The target was an MmcQ-like protein from Corynebacterium.

Target sequence: MSTPLFDTARARCHDLPGAEKTFPFDGHNADIEVWKVRGKMFAMLTRGVVTLKADPHEAEMLRATHDWIQPGWHMNKRHWISVGDGVFAEGAQYLHDLVTDSYLLVAAGLPRRRRPVDPATFGRDEGG

Starting nanobody, numbered sequentially rather than by an antibody scheme: EVQLVESGGGLVQAGGSLRLSCVASGIDGGMGIMAWYRQPPGNERDWVATIPDELEQAADSVKGRFTVSRDNAKNTLYLQMNSLEPEDTATYYCWDLNLEIWGQGTLVTVSS

Here is the predicted structure of the unmutated complex.
């Protein structure tokens, strides 16, 4: 399904090194789109939201700050958030950064030799 | 160590019922989106049913006969299988999307 929210998130996912789009249920529930790095999920696009991993403290703060951020849709609520269309009030770059942050958290959990980027340094030249 | 352990398989006559269990151990923060798959002898693993209710819940071949449910307090996923047919004979596996792991499987044999 194509929406501005999904198109924005998808474009960033596509640009992240080693990111692969998957549909985990063999065409059944084909509207569940999952992006993985080295076999580990970092983004799920379905039901009008983009579900992303976040540091548990930051996840709590993000939900408290933005009514368009909810606990991860059917995911571990400590580690995952679901981001709605309201993110565009902050701008598309805000969503881009949330996607990148999720990817980096997941990559940091991989064995060092399997990481496509160095999570400590990746993206530090972007915007700042 | 995180593990998914299926149980409840066995030999049953056609028309009978079984309830499979999948217990998640070693997890922190609970179960996510989960599914049952099955692998008939000599064939590839096929999707059977998914939870939560907002998703397509069951494959057409088992719809109305199989019901998936879970008990989050026990970290357990269930598959209730009714009106079993010989074609349901397979090793049944549970899978968790968030953890991206499989269980070891439990064999169901349905005799004529």
């Amino acid at each position: 399904m194509s929406t501005p929210l999904f198109d924005t998130a998808r474009a960033r996912c596509h640009d992240l090194p080693g990111a692969e789009k998957t549909f985990p249920f063999d065409g059944h529930n084909a509207d569940i789109e999952v992006w993985k790095v080295r076999g580990k999920m970092f983004a799920m696009l379905t039901r009008g939201v983009v579900t992303l991993k976040a540091d548990p403290h930051e996840a709590e703060m993000l939900r408290a700050t933005h009514d368009w951020i909810q606990p991860g849709w059917h995911m571990n609520k400590r580690h995952w958030i679901s981001v709605g269309d309201g993110v565009f009030a902050e701008g598309a770059q805000y969503l881009h950064d949330l996607v990148t942050d999720s990817y980096l958290l997941v990559a940091a959990g991989l064995p060092r030799r399997r990481r496509p980027v160095d999570p400590a340094t990746f993206g530090r030249d972007e915007g700042g | 160590e995180v593990q998914l352990v299926e149980s409840g398989g066995g030999l049953v006559q056609a028309g009978g019922s079984l309830r499979l269990s999948c217990v998640a151990s070693g997890i922190d923060g609970g179960m996510g989106i989960m599914a049952w798959y099955r692998q008939p002898p000599g064939n590839e693993r096929d999707w059977v049913a998914t939870i939560p209710d907002e998703l397509e819940q069951a494959a057409d071949s088992v719809k109305g006969r199989f019901t998936v449910s879970r008990d989050n307090a026990k970290n357990t996923l269930y598959l209730q299988m009714n009106s079993l047919e010989p074609e349901d004979t397979a090793t049944y596996y549970c899978w968790d999307l968030n953890l991206e792991i499989w269980g070891q499987g439990t064999l169901v044999t349905v005799s004529s």

All structures were generated by modelling, and the effects on binding were predicted by scoring those interfaces, not measured.

## Step 1: N98E

The replacement N98E, in the binder's CDR3, ranked better and gave the new working design. Asn98 had rested against the target's Met75 and hydrogen-bonded to Trp80. Glu98 kept those interactions and also packed against Trp80, suggesting that the longer side chain reached this patch more comfortably.

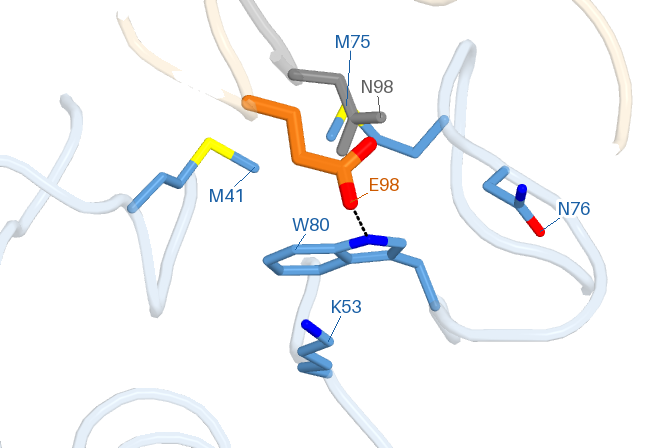
N98E near the target's Met75 and Trp80, with the old side chain gray, the new one orange and target residues blue. Throughout, dashed lines are the polar contacts of just the one model drawn; the text goes by what most predictions agree on, which may be fewer bonds.

## Step 2: Q57T

In CDR2, Q57T left the ranking essentially unchanged and was not kept. Gln57 had only grazed the target's Asn29, and the shorter threonine made no lasting contact, so there was apparently little to lose.

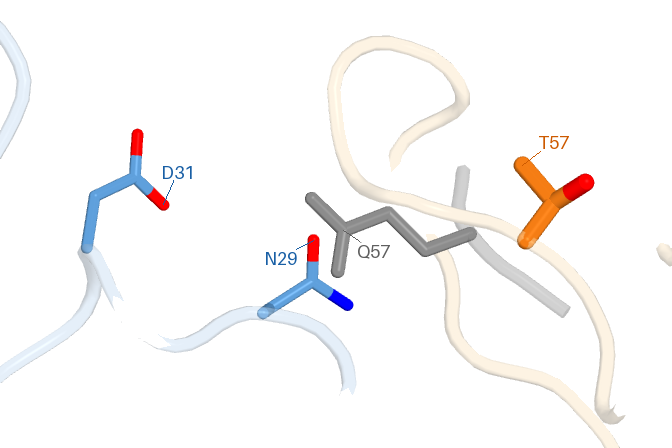
Q57T beside the target's Asn29 and Asp31.

## Step 3: L55S and L99H

Together, L55S in CDR2 and L99H in CDR3 were predicted to be harmful and were discarded. Leu55 had covered the target's Ile32 and Trp73, a nonpolar surface that the small, polar serine left behind. A backbone hydrogen bond between Leu99 and the target's Lys40 dwindled to a marginal contact with histidine. Either loss could have mattered.

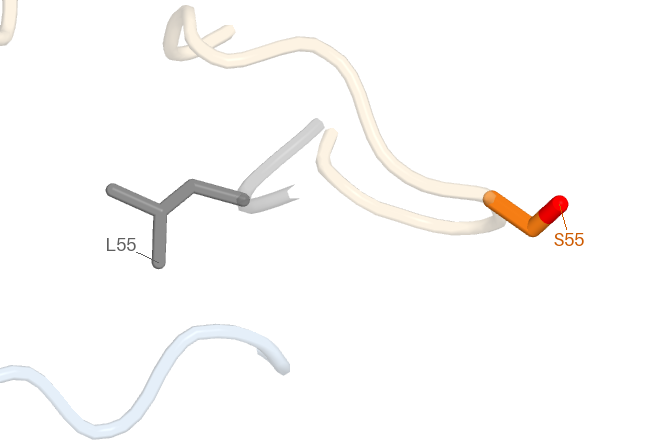
L55S, with the old binder overlaid on the new pose and no target residue close enough to draw.

## Step 4: P52I and A58Y

The CDR2 pair P52I and A58Y ranked level with the working design, which was retained. Pro52 had packed against the target's His74, and isoleucine extended that contact to Ile32 and Trp73. Position 58 stayed clear of the target. The binder's Glu54, however, lost its hydrogen bonds to the target's Arg47 and His74, perhaps offsetting the added packing.

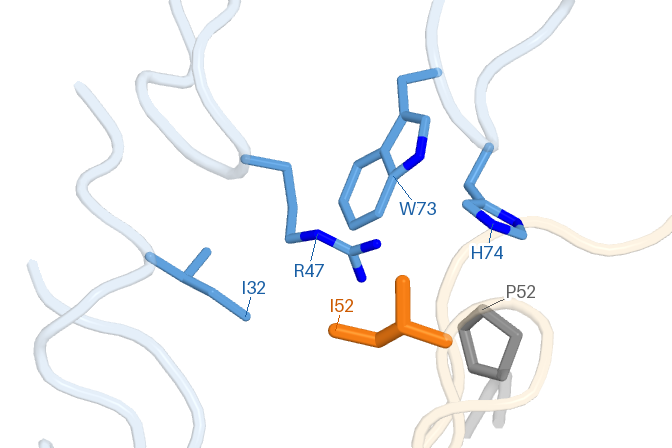
P52I near the target's Ile32, Trp73 and His74, with the old binder overlaid on the new pose.

## Step 5: G29R and L97H

Combining G29R in CDR1 with L97H in CDR3 ranked far worse, and both were dropped. Gly29 had brushed the target's Asn76, while Leu97 had nestled against Pro24, Val34 and Met41. A polar histidine may suit that hydrophobic patch poorly, and arginine adds considerable bulk, but the variant could not be placed reliably on the target, leaving the cause uncertain.

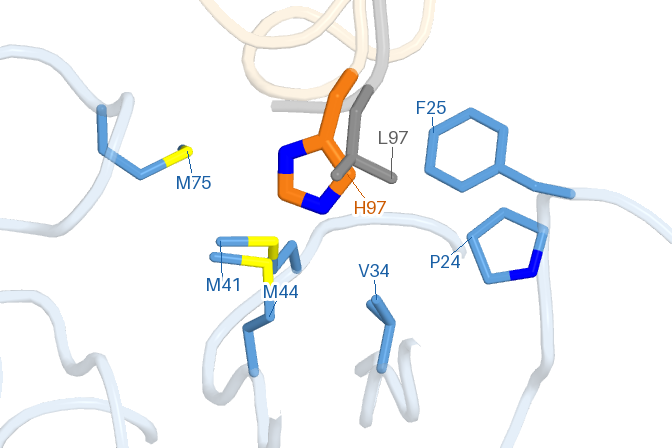
L97H near the target's Pro24, Val34 and Met41, with the variant overlaid on the earlier design's pose.

## Step 6: I33T

The CDR1 replacement I33T was predicted to be harmless but brought no gain, so isoleucine stayed. Ile33 had packed against the target's Phe25, Met44 and His74. Threonine gave up that packing, kept a main-chain hydrogen bond with His74 and bonded its hydroxyl to the same residue's backbone. Polar contacts here and elsewhere may have compensated in this setting.

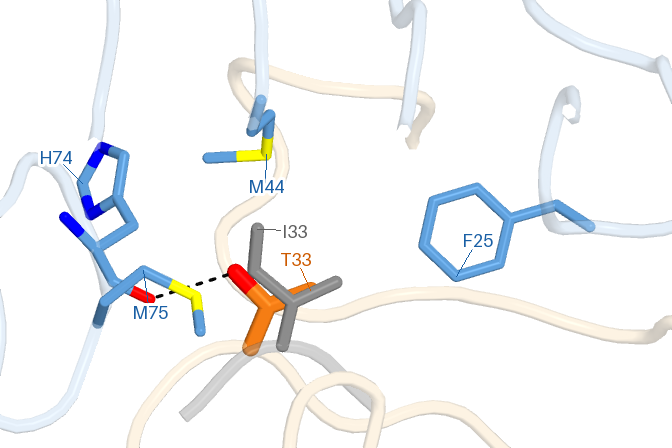
I33T among the target's Phe25, Met44 and His74.

## Step 7: M31I and P52I

With M31I in CDR1 and P52I in CDR2, the binder was superior by the score and became the working design. Neither residue at position 31 touched the target steadily. The pose shifted, and Ile52 lay against the target's Phe25 and Trp73, whereas proline had met His74. The binder's Ile33 also reached Trp73, though it left Met44. Aliphatic packing on aromatic rings plausibly helped, but neither replacement was tested alone.

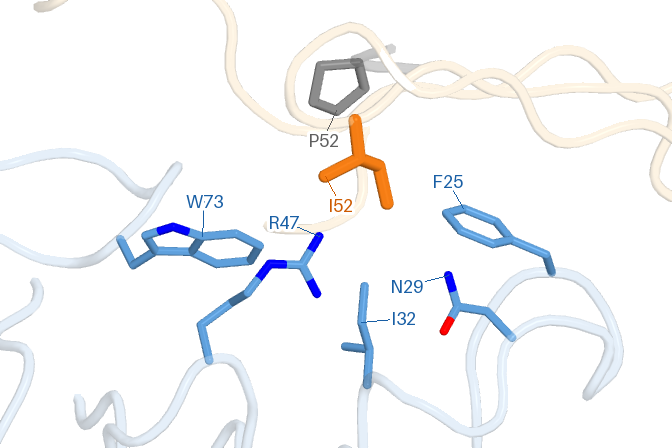
P52I near the target's Phe25 and Trp73, with the old binder overlaid on the new pose.

## Step 8: I33H

I33H was expected to reduce affinity and was set aside. Isoleucine had fitted among the target's Phe25, Trp73 and His74. In a shifted pose, histidine met Phe25 and Ile32 but left Trp73 and His74. A flat, polar ring seemed a poorer match for this aromatic cluster than a branched hydrocarbon.

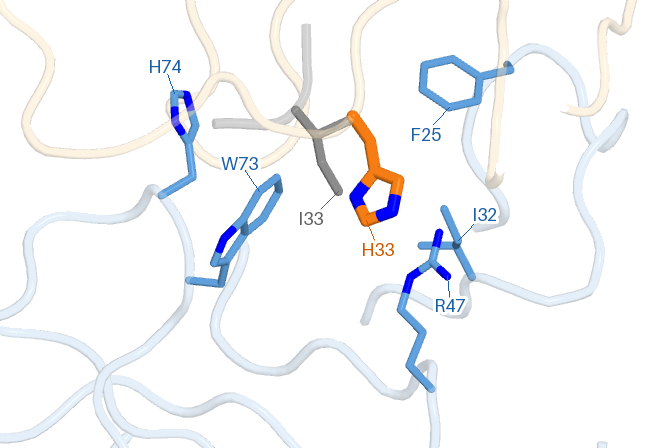
I33H among the target's Phe25, Ile32, Trp73 and His74.

## Step 9: D28Y and E98D

The variant carrying D28Y in CDR1 and E98D in CDR3 was inferior by the score and went no further. Tyrosine kept Asp28's backbone hydrogen bond to the target's Asn76 but, being uncharged, lost the salt bridge to Arg78. Glu98 had packed and hydrogen-bonded against the target's Asn76 and Trp80, while aspartate retained only the contact with Met75. This echoed the length preference of step 1, although D28Y may have contributed.

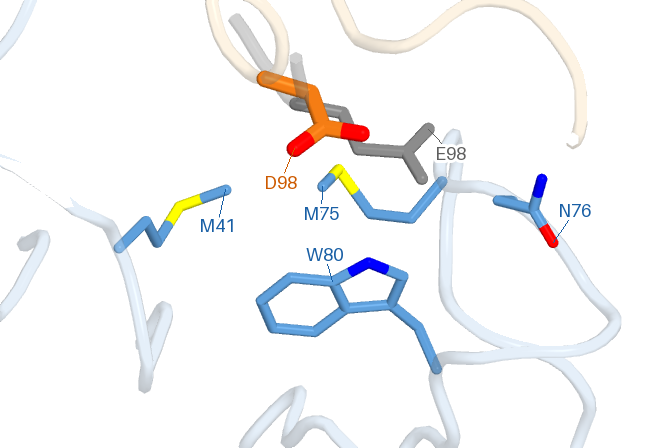
E98D near the target's Met75, Asn76 and Trp80.

## Step 10: D28E and L99P

D28E and L99P were jointly expected to enhance affinity and entered the working design. Glu28 abandoned aspartate's links to the target's Asn76 and Arg78, and position 99 had no stable contact before or after. Elsewhere, the binder's Ile33 regained the target's Met44, and its Leu97 and Glu98 packed against Met41, though Glu98 lost its hydrogen bonds. Proline restricts the backbone and may have favored a better-seated CDR3.

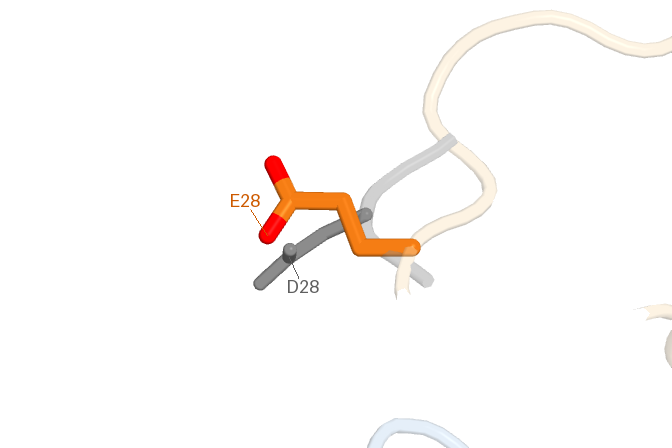
D28E, with the old binder overlaid on the new pose and no target residue within drawing range.

## Step 11: D53F and W95L

Pairing D53F in CDR2 with W95L in CDR3 ranked worse, and neither was adopted. Asp53 had formed a salt bridge with the target's Arg47 and a hydrogen bond with His74; phenylalanine instead packed against Arg47 and Trp73. Leu95 still touched the target's Phe25, but offered less surface than tryptophan. The pose moved, and the responsibility of each replacement remained unclear.

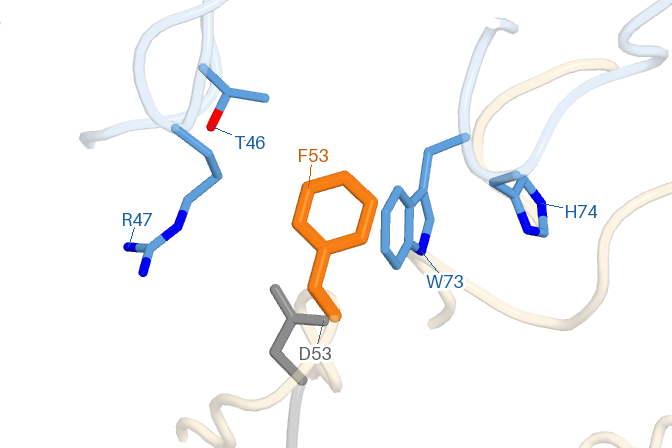
D53F near the target's Arg47, Trp73 and His74.

## Step 12: I33T

Applied to the current working design, I33T ranked far worse and was rejected. Ile33 now spanned the target's Phe25, Met44, Trp73 and His74, and threonine kept only Phe25. The hydrogen bonds to His74 seen in step 6 did not appear. The cost of a small polar residue here seemed to depend on whether its surroundings allowed such compensation.

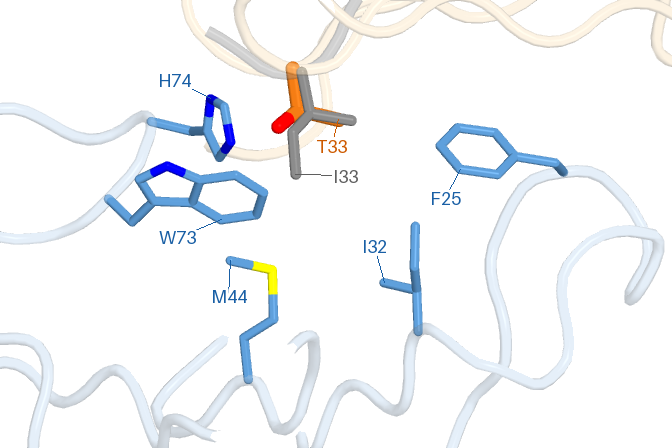
I33T among the target's Phe25, Met44, Trp73 and His74.

## Step 13: T50I

T50I in CDR2 was predicted to be strongly harmful, so threonine remained. Both side chains packed against the target's Phe25. With isoleucine, however, the binder's Ile52 lost that ring and its framework Trp47 lost a backbone hydrogen bond to the target's Asp26. The larger residue may have crowded an already filled space.

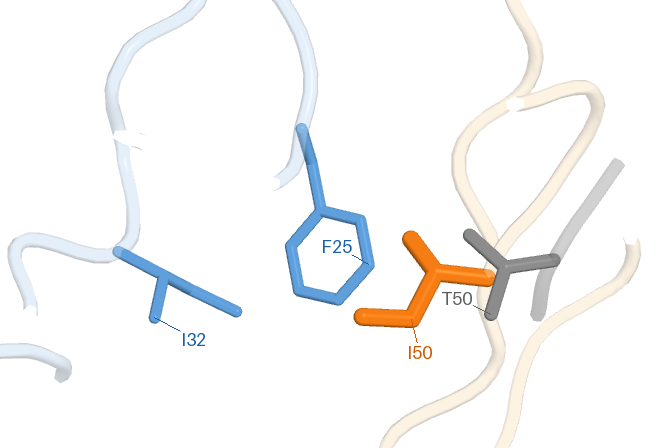
T50I beside the target's Phe25 and Ile32.

## Step 14: G29P and T50I

G29P combined with T50I was also far inferior by the score and was abandoned. Proline removed Gly29's faint contact with the target's Lys77. Ile50 again met the target's Phe25, and the binder's Trp47 again lost its bond to Asp26. Since T50I alone had carried a large penalty, little could be inferred about the proline.

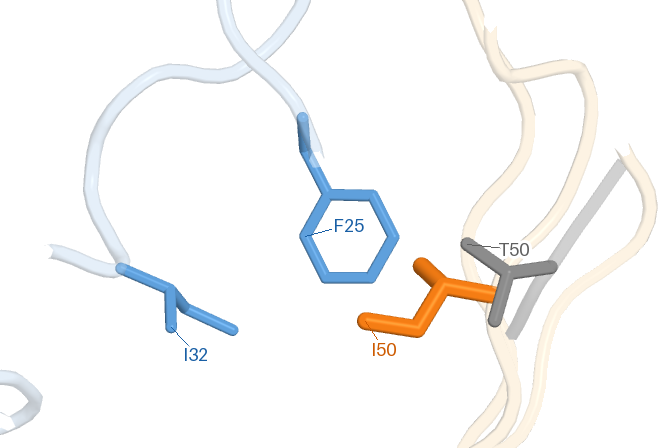
T50I, in the double variant, beside the target's Phe25 and Ile32.

## Step 15: D53G

D53G made no appreciable difference to the ranking and was not carried forward. Glycine lost aspartate's salt bridge to the target's Arg47 and hydrogen bond to His74, keeping just a glancing contact with the histidine. These interactions apparently added little net benefit, as often happens when polar groups can bond to water instead.

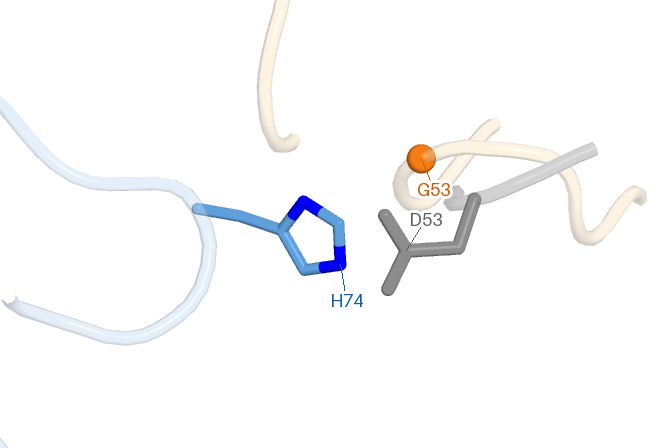
D53G beside the target's His74, with the old binder overlaid on the new pose.

## Step 16: G29A

G29A was predicted to be helpful and joined the working design. Glycine had skimmed the target's Lys77, and alanine made no persistent contact. Nearby, the binder's Ile31 settled against the target's Met75, while its Gly32 formed a main-chain hydrogen bond with His74. The added methyl group may have steadied CDR1 without the bulk of the arginine or the constraint of the proline tried earlier.

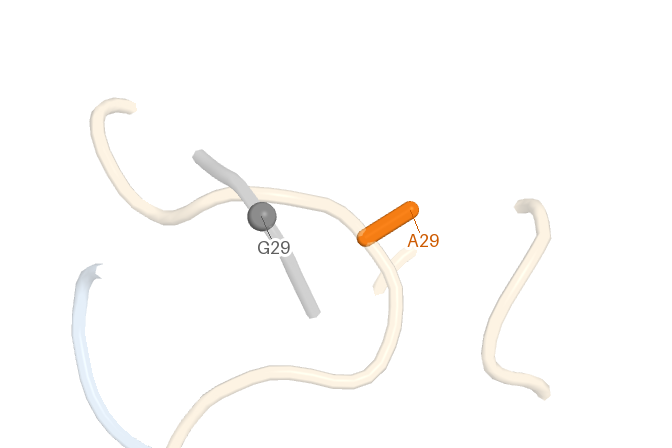
G29A, with the old binder overlaid on the new pose and no target residue near enough to show.

## Step 17: E100Q

In CDR3, E100Q was expected to reduce affinity sharply and was discarded. Glu100 had only just reached the target's Lys36, whereas glutamine hydrogen-bonded to it and to the backbone of Gly39. Yet the pose shifted, and the binder's Ile31 and Gly32 lost their recent contacts. The negative charge may have helped orient the binder in a way that neutral hydrogen bonds could not.

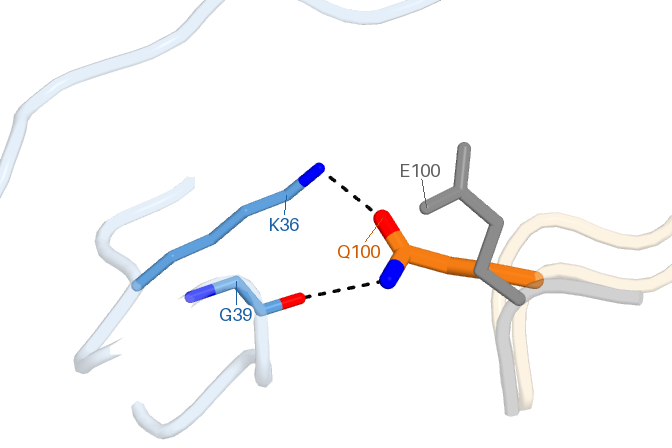
E100Q near the target's Lys36 and Gly39.

## Step 18: E28D

The reversion E28D ranked about the same, so glutamate was kept. Aspartate exchanged a slight contact with the target's Lys77 for a hydrogen bond to Asn76, while the binder's Gly32 lost its bond to the target's His74. This indifference hinted that L99P had driven the gain in step 10, though Ala29 had since changed the context.

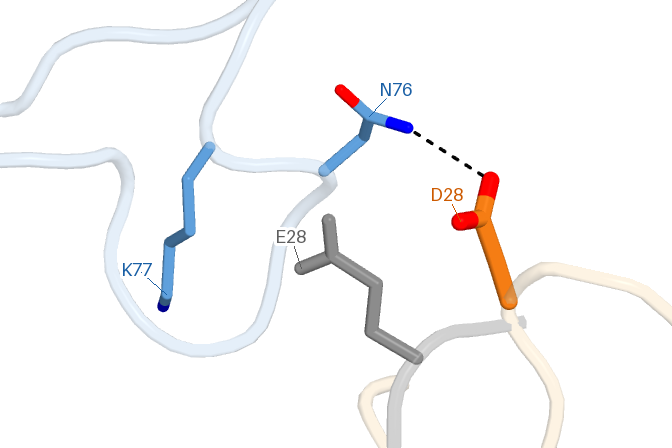
E28D beside the target's Asn76 and Lys77.

## Step 19: E100L

E100L ranked far worse and was not retained. Leucine lost glutamate's tenuous contact with the target's Lys36, and the binder's Asp53 lost its salt bridge to the target's Arg47, which step 15 had suggested was dispensable. The contacts did not explain so large a penalty, but both uncharged replacements pointed to a role for the negative charge.

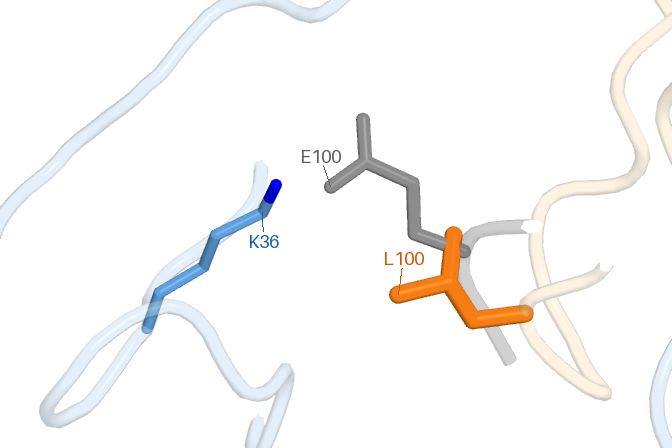
E100L beside the target's Lys36.

## What the predictions favored

The best design came from step 16 and carried D28E, G29A, M31I, P52I, N98E and L99P. It ranked far better than the starting nanobody, and its interface was predicted with confidence.

Final sequence: EVQLVESGGGLVQAGGSLRLSCVASGIEAGIGIMAWYRQPPGNERDWVATIIDELEQAADSVKGRFTVSRDNAKNTLYLQMNSLEPEDTATYYCWDLEPEIWGQGTLVTVSS

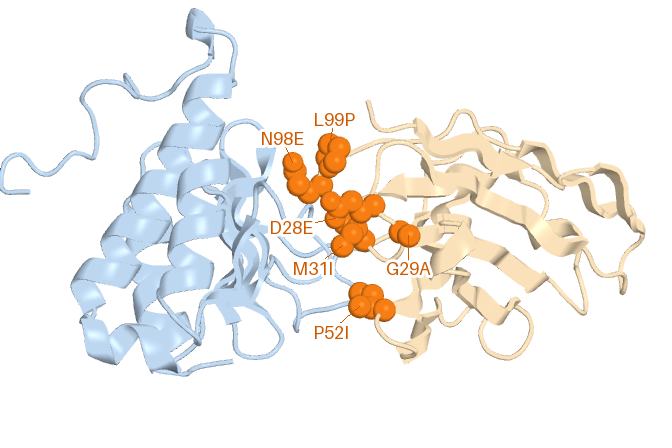
The final complex, with the target pale blue, the binder pale orange and side chains that differ from the start as orange spheres.

The modelled interface centered on the target's Phe25, surrounded by the binder's Ala35, Trp47, Thr50, Ile52 and Trp95, and on the target's Trp73 and His74, covered by the binder's Ile33 and Ile52. The predictions favored branched hydrophobic side chains at 33 and 52, the latter supported only in combination, and the smaller threonine over isoleucine at 50.

In CDR3, the favored arrangement placed leucine at 97 against the target's Val34 and Met41, glutamate at 98 against the target's Met75 and Trp80, and an acidic residue at 100 near the target's Lys36. Alanine at 29, and probably proline at 99, appeared to help through loop shape. Positions 28, 53 and 57 tolerated some change.

The predictions argued against polar residues at 33 in the later designs, extra bulk at 50, a shorter side chain at 98 and removal of the charge at 100.